# Fitting a nanobody to a TfoX/Sxy family protein

How can a small binder satisfy a surface where oily methionines and aromatic rings lie among charged side chains? Nonpolar groups favor burial, while charges give up their water reluctantly unless a suitable partner is within reach. The target posing this problem is a TfoX/Sxy family protein from Verrucomicrobiaceae, or possibly one domain of it.

Target sequence: MTVDDMLDLLASVGEVTPRRMFGGTGFYKNGIMFALEAYGRLFLKTDEENRQIFIDASCEPFRFVDKDGNETVMSYWEPPESALSSPMKMKPWALLGVEASLRKAKPKAKAKKKPKQEPEAKPGPKAKKKTAAKKARKK

Starting nanobody: EVQLVESGGGVVQPGGSLRLSCVASRILDEDSLMAWYRQTPGNQRDWLATIFSRRLIYYADSVKGRFTVSRDNAKNTVYLQMNSLRPEDTALYYCRDYNTNYWGQGTLVTVSS

Folding the sequences together gives this model.
């Protein structure tokens, strides 16, 4: 699945901006990353509030195993395969990702919503040219 | 609004070491995507390193082996340990929060004899 295909699916939640990252692509809504792509697979942000929904649907997390065999399970989970068939089916899953990303972006003290300052920084230079370096290996 | 505050910059001689800190106003978890950049006058910010998780860290070739990124989530802090500093490492150093797309204000590192 291409990044453009993923954008088409994710556009169901509104305007989504892709940014190249080291090892993949981040997907942003209103300046906050709610999904990522690694090796052509789409992962949505999860947290303690929405993780069980993904587990109940038999979804799998983004995993990284280092050269020593230590595994790290990330808070980004694939949507169910059925969600990949259309933007309409993707929308409830993508919204779960957006909502989790907003919960995680809040400062410890109550702060205003969206950041007023959106940096014009270019994407990380290595992420655009080499996608393998940032992803956890996943089957 | 998320804020990032860098500190630990200063003047150091070539071959010296410095440790920079970046404190976030939000809770950092294990897969908060944080990065370090630097900027010299008249140039764009150059990427140095990204920490994706405690065990998944990427470095620019120019700093690999000399710089180390780490994170202490109990303190909401990301560190940049800089060793074997060279005059060309003189720059304003920024941290970036990829999850919120915010930058810090920077901390100045000057490497000179």
């Amino acid at each position: 699945m291409t990044v453009d295909d993923m954008l088409d699916l994710l556009a169901s939640v509104g305007e989504v901006t892709p940014r190249r990252m080291f090892g993949g692509t981040g997907f942003y809504k209103n300046g906050i990353m709610f999904a990522l792509e690694a090796y052509g697979r789409l992962f949505l942000k999860t947290d303690e509030e929405n993780r069980q929904i993904f587990i109940d649907a038999s979804c799998e997390p983004f995993r990284f195993v280092d050269k020593d065999g230590n595994e790290t399970v990330m808070s980004y989970w694939e949507p169910p395969e059925s969600a990949l068939s259309s933007p309409m089916k993707m929308k409830p899953w993508a919204l779960l990702g957006v909502e989790a990303s907003l919960r995680k972006a809040k400062p410890k003290a109550k702060a205003k919503k969206k950041p007023k300052q959106e940096p014009e920084a270019k994407p990380g230079p290595k992420a655009k040219k080499k996608t393998a370096a940032k992803k956890a290996r996943k089957k | 609004e998320v804020q990032l505050v860098e500190s630990g910059g200063g003047v150091v001689q070539p071959g010296g070491s410095l440790r920079l800190s970046c404190v976030a106003s939000r809770i950092l978890d294990e897969d908060s995507l944080m990065a370090w950049y630097r900027q010299t006058p008249g140039n764009q910010r150059d990427w140095l390193a990204t920490i994706f998780s405690r065990r998944l860290i990427y470095y620019a070739d120019s700093v690999k082996g000399r710089f180390t990124v780490s994170r202490d989530n109990a303190k909401n802090t990301v560190y940049l340990q800089m060793n074997s500093l060279r005059p060309e490492d003189t720059a304003l150093y920024y941290c970036r929060d990829y999850n919120t797309n915010y930058w810090g204000q920077g901390t100045l590192v000057t490497v000179s004899s």

Positions are numbered sequentially along each chain, without an antibody numbering scheme. All structures and binding changes here are computed predictions, unconfirmed by measurement. Each mutant carries one replacement in the binder and is compared with the current lead, initially the starting nanobody.

## The CDR3 loop

Problem: What is the predicted binding outcome of T to G at position 100?

Solution: A large reduction. In the current lead, binder T100 rests against target A105, but the mutant has no reliable modelled placement. Glycine removes the side chain and frees the backbone, either of which could unsettle the loop.

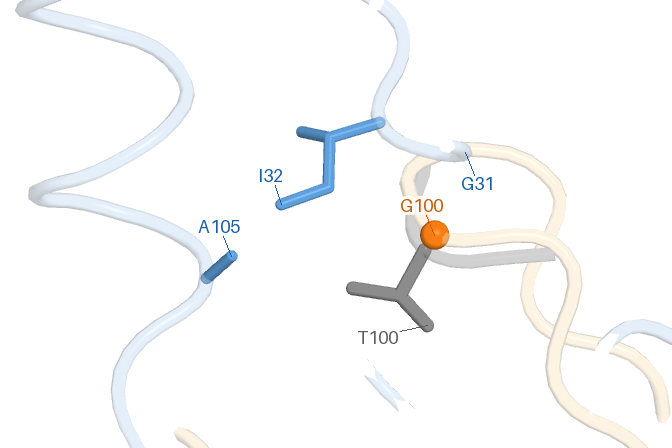
T to G at position 100, overlaid on the earlier pose near target G31, I32 and A105, with the old side chain gray, the new residue orange and target residues blue. The close-ups each come from a single predicted structure, whose polar contacts are dashed; the text follows the consensus of the predictions, so the two can differ.

Problem: Is the mutant with N to D at position 101 worth pursuing for binding?

Solution: No, it is predicted to bind far worse. Binder N101 only grazes target R19, Y28 and G31, and with aspartate the binding arrangement becomes uncertain. Those faint contacts do not explain so large a loss, though aspartate does lack the amide's ability to donate hydrogen bonds.

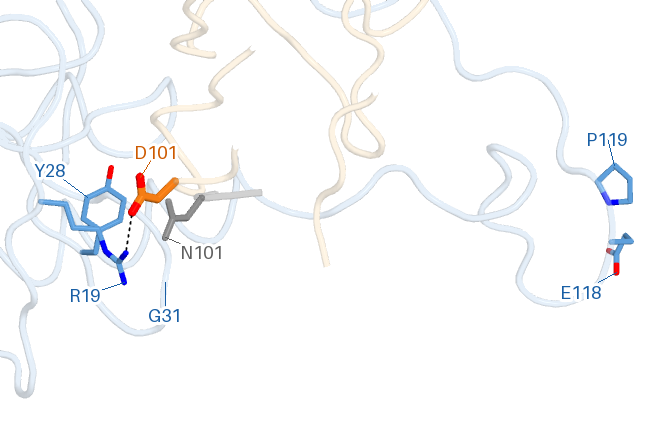
N to D at position 101, with target R19, Y28 and G31.

## The CDR2 region

Problem: How does predicted affinity respond to S to G at position 53?

Solution: It falls sharply. Binder S53 sits against target M74, whereas the glycine mutant finds no dependable position on the target. The small serine may both supply a close fit and restrain the loop.

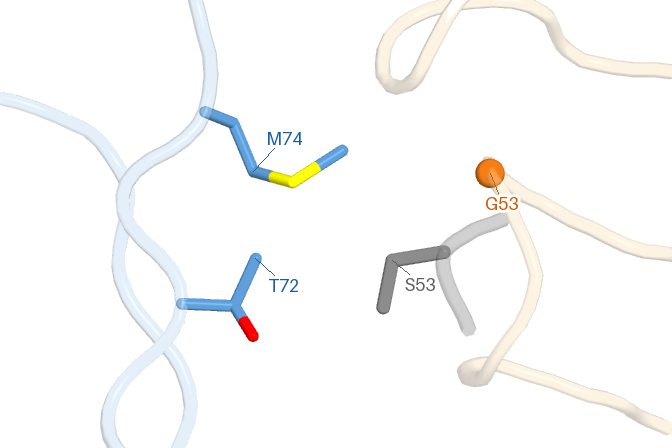
S to G at position 53, with target T72 and M74.

Problem: What does Y to S at position 58 do to predicted binding?

Solution: There is no meaningful shift, and the current lead stays. The ring of binder Y58 lies against target F22, while the shorter serine makes no consistent contact. This aromatic pairing appears dispensable in the starting design.

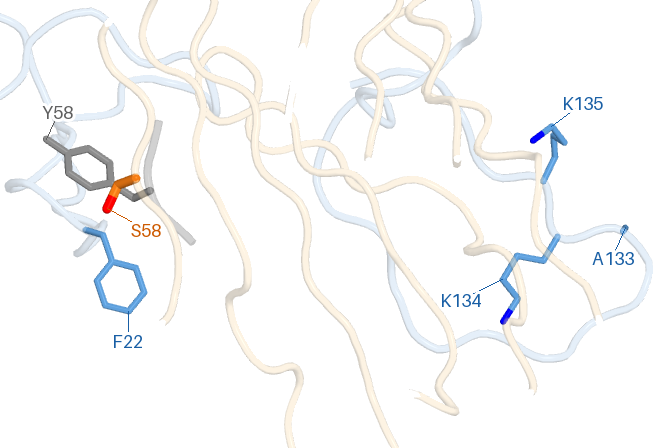
Y to S at position 58, with target F22 and residues A133 to K135.

Problem: Does R to T at position 55 merit pursuing for binding?

Solution: No, the mutant is predicted to bind worse. Binder R55 forms a salt bridge with target D66 and leans on N70. With threonine, the complex cannot be modelled with confidence, plausibly because a short, neutral side chain cannot replace that charge pair.

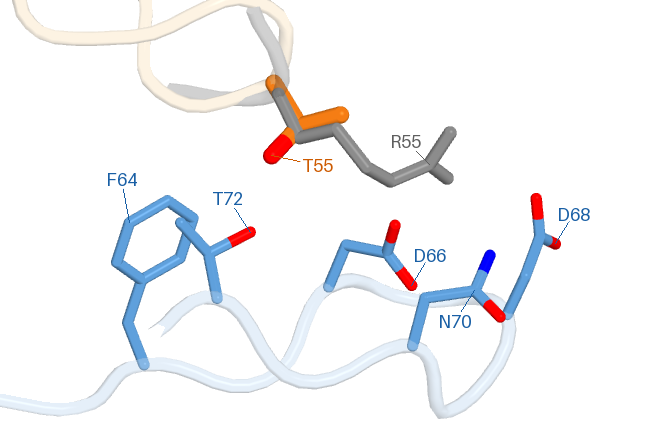
R to T at position 55, with target F64, D66 and N70.

## CDR1 and CDR2 around target K45 and F22

Problem: What change in predicted affinity follows D to E at position 29?

Solution: It rises greatly, and this mutant becomes the current lead. Binder D29 makes a salt bridge with target K45, which glutamate keeps while also reaching target K104. The nanobody shifts, and binder D31 gives up its own bridge to K45 and its packing against target S75. The extra methylene probably lets the acid serve K45 from a better overall position.

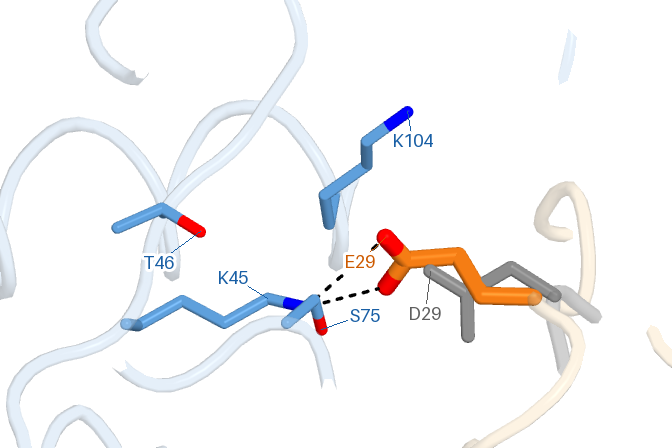
D to E at position 29, with target K45, S75 and K104.

Problem: What is the expected binding outcome of F to V at position 52?

Solution: No meaningful shift, so the replacement is not kept. In the current lead, binder F52 lies against target F22. Valine holds no lasting contact, and the nanobody moves. The ring seems to add little here, or the movement may compensate for its loss.

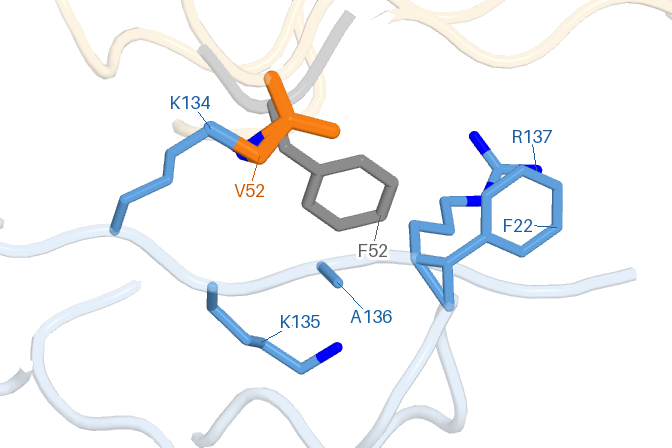
F to V at position 52, with target F22 and residues K134 to R137.

## CDR3 and CDR1 along target S75, Y76 and A105

Problem: Is N to D at position 99 worth pursuing for binding?

Solution: No, predicted binding is much weaker. Binder N99 hydrogen-bonds backbone to backbone with target M33 and also bonds to Y76. The mutant yields no trustworthy arrangement. Aspartate has the same backbone and nearly the same shape, so the likely trouble is a charge where a neutral amide fits.

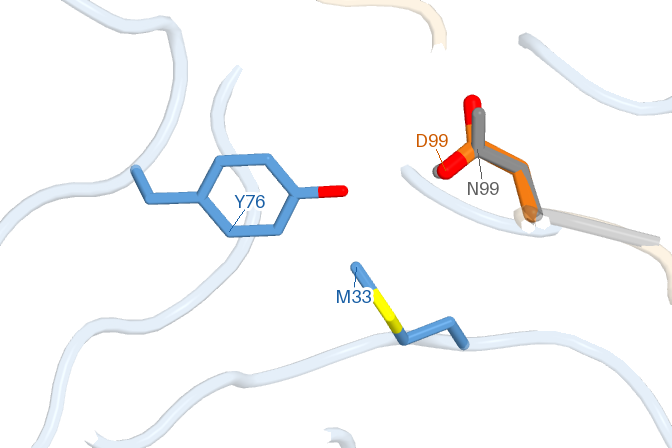
N to D at position 99, overlaid on the earlier pose near target M33 and Y76.

Problem: How does D to R at position 31 change predicted affinity?

Solution: It drops steeply. Binder D31 touches target M74 and hydrogen-bonds to S75, including its backbone. With arginine, the nanobody's placement is unclear. A long cation is probably ill suited to these close polar contacts, especially with target K45 nearby.

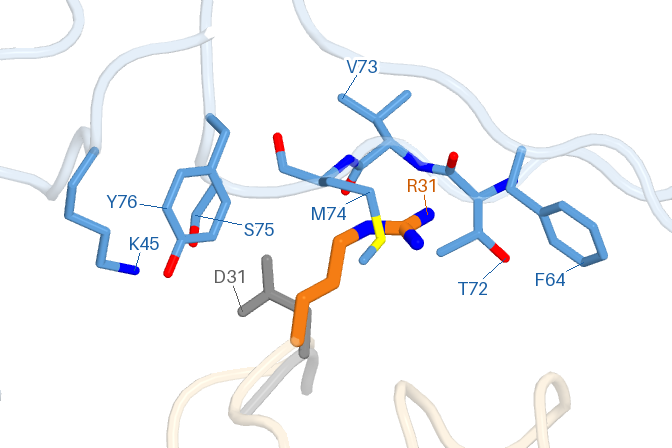
D to R at position 31, overlaid on the earlier pose near target K45, M74 and S75.

Problem: What is the computed binding outcome of R to F at position 26?

Solution: A large reduction. Binder R26 lies along target A105, while the mutant has no convincing bound position. A rigid ring may fit this lysine-rich stretch less well than a flexible, polar side chain, although the contact alone does not establish why.

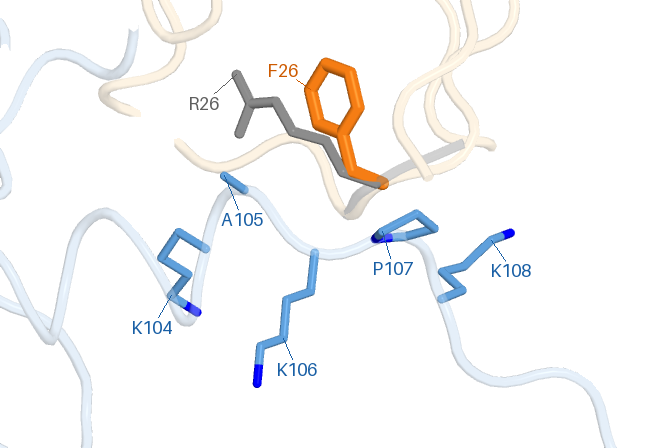
R to F at position 26, overlaid on the earlier pose near target K104 to K108.

## CDR2 opposite target D66

Problem: Is the mutant with R to D at position 55 worth taking further for binding?

Solution: No, it is expected to bind far worse. The salt bridge from binder R55 to target D66 and the contact with N70 give way to an aspartate pressed against D66. Repulsion between the acids is a likely cost, which new contacts from binder F52 to target F62 and M74 do not offset.

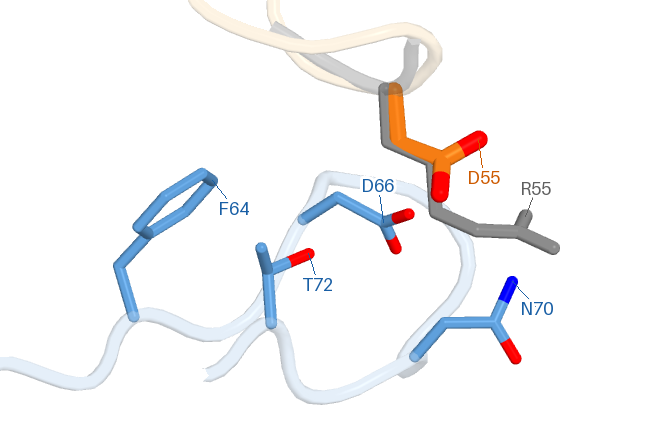
R to D at position 55, with target F64, D66 and N70.

Problem: What happens to predicted affinity with R to G at position 55?

Solution: It falls a long way. Binder G55 loses arginine's hold on target D66 and N70 and only brushes F64 and D66, although binder F52 gains target L36, M74 and Y76. Glycine brings no repelling charge, so the missing arginine and its salt bridge best account for all the losses at this position.

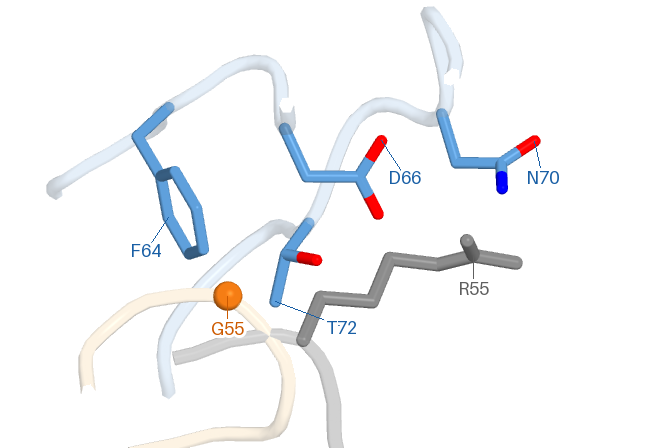
R to G at position 55, with target F64, D66 and N70.

## The loops facing target R19, F22 and K104

Problem: What is the modelled binding outcome of Y to D at position 98?

Solution: An improvement, and this mutant, which retains E29, becomes the current lead. Binder Y98 makes a backbone hydrogen bond with target Y28. Aspartate preserves it and adds a salt bridge to target R19, perhaps easing the repulsion between R19 and binder R96. The nanobody also shifts, moving its F52 from target F22 to L36, M74 and Y76, so the new charge pair may not act alone.

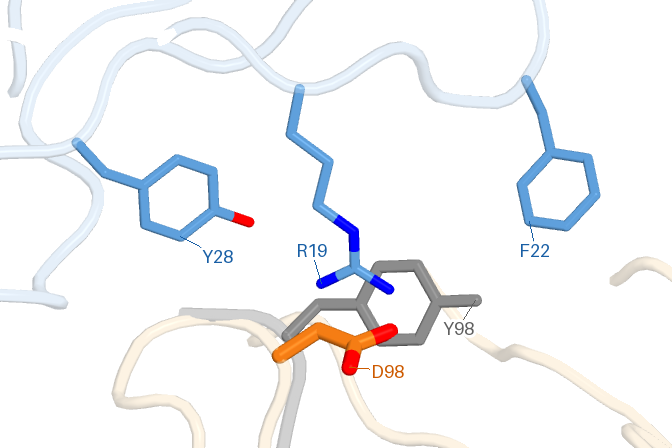
Y to D at position 98, with target R19, F22 and Y28.

Problem: Is Y to F at position 58 worth pursuing for binding?

Solution: No, the mutant is predicted to bind worse. Either ring rests on target F22, but the nanobody moves and binder S53 loses target M74. Serine, tolerated here in the starting design, shares tyrosine's hydroxyl, yet neither shows a hydrogen bond to the target. The local contacts leave this result unexplained.

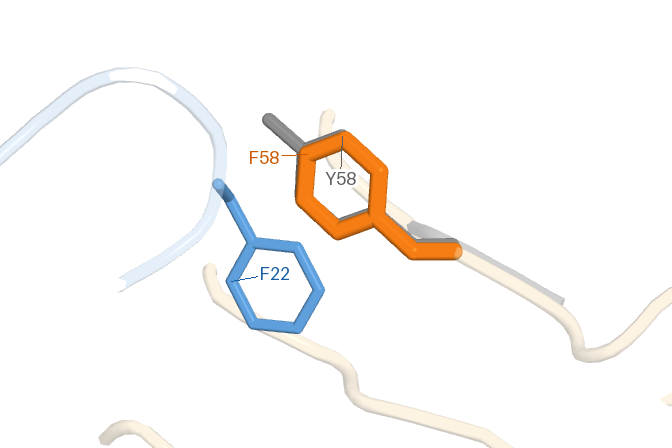
Y to F at position 58, with target F22.

Problem: How does predicted affinity change with R to L at position 26?

Solution: It falls sharply. In the current lead, binder R26 hydrogen-bonds to the backbone of target K104 as well as touching A105. The leucine mutant cannot be placed reliably. Like phenylalanine, leucine is nonpolar, suggesting that this spot favors arginine's reach and polar tip.

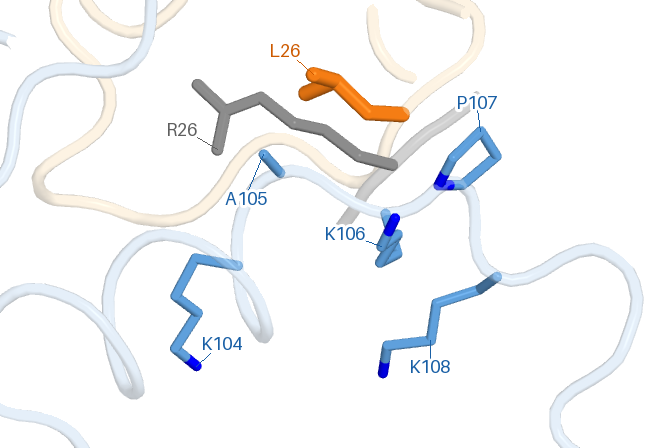
R to L at position 26, with target K104 to K108.

## The whole interface

The best design overall carries D to E at position 29 and Y to D at position 98. It is predicted to bind far better than the starting nanobody, and its interface is modelled with confidence.

Final nanobody: EVQLVESGGGVVQPGGSLRLSCVASRILEEDSLMAWYRQTPGNQRDWLATIFSRRLIYYADSVKGRFTVSRDNAKNTVYLQMNSLRPEDTALYYCRDDNTNYWGQGTLVTVSS

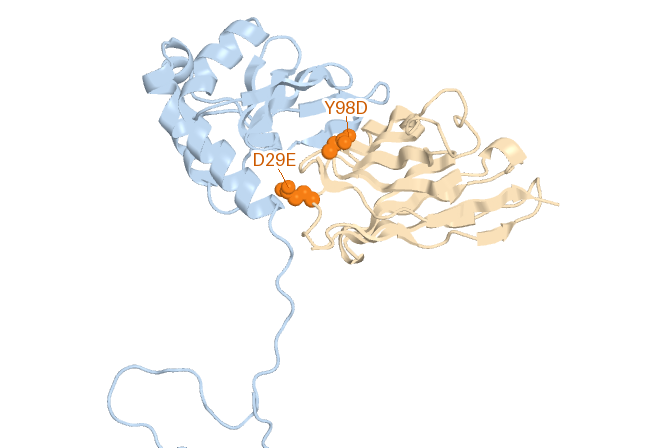
The final complex, with the target pale blue, the binder pale orange and the side chains that differ from the start as orange spheres.

What does this target want from a binder? The predictions favor well-placed opposite charges: glutamate at binder position 29 for target K45, aspartate at 98 for R19, and arginine at 55 for D66. They also favor keeping the binder's long, polar R26 beside target K104 and A105, its compact D31 at S75, and neutral amides at 99 and 101.

The binder's aromatic residues seem more negotiable, since smaller side chains at 52 and 58 are tolerated in earlier leads, though tyrosine is preferred to phenylalanine at 58. The predictions argue against glycine at 53, 55 or 100, threonine at 55, nonpolar replacements at 26 and arginine at 31. They also disfavor aspartate at 55, 99 or 101: an added acid helps only where it is modelled to pair with a positive charge.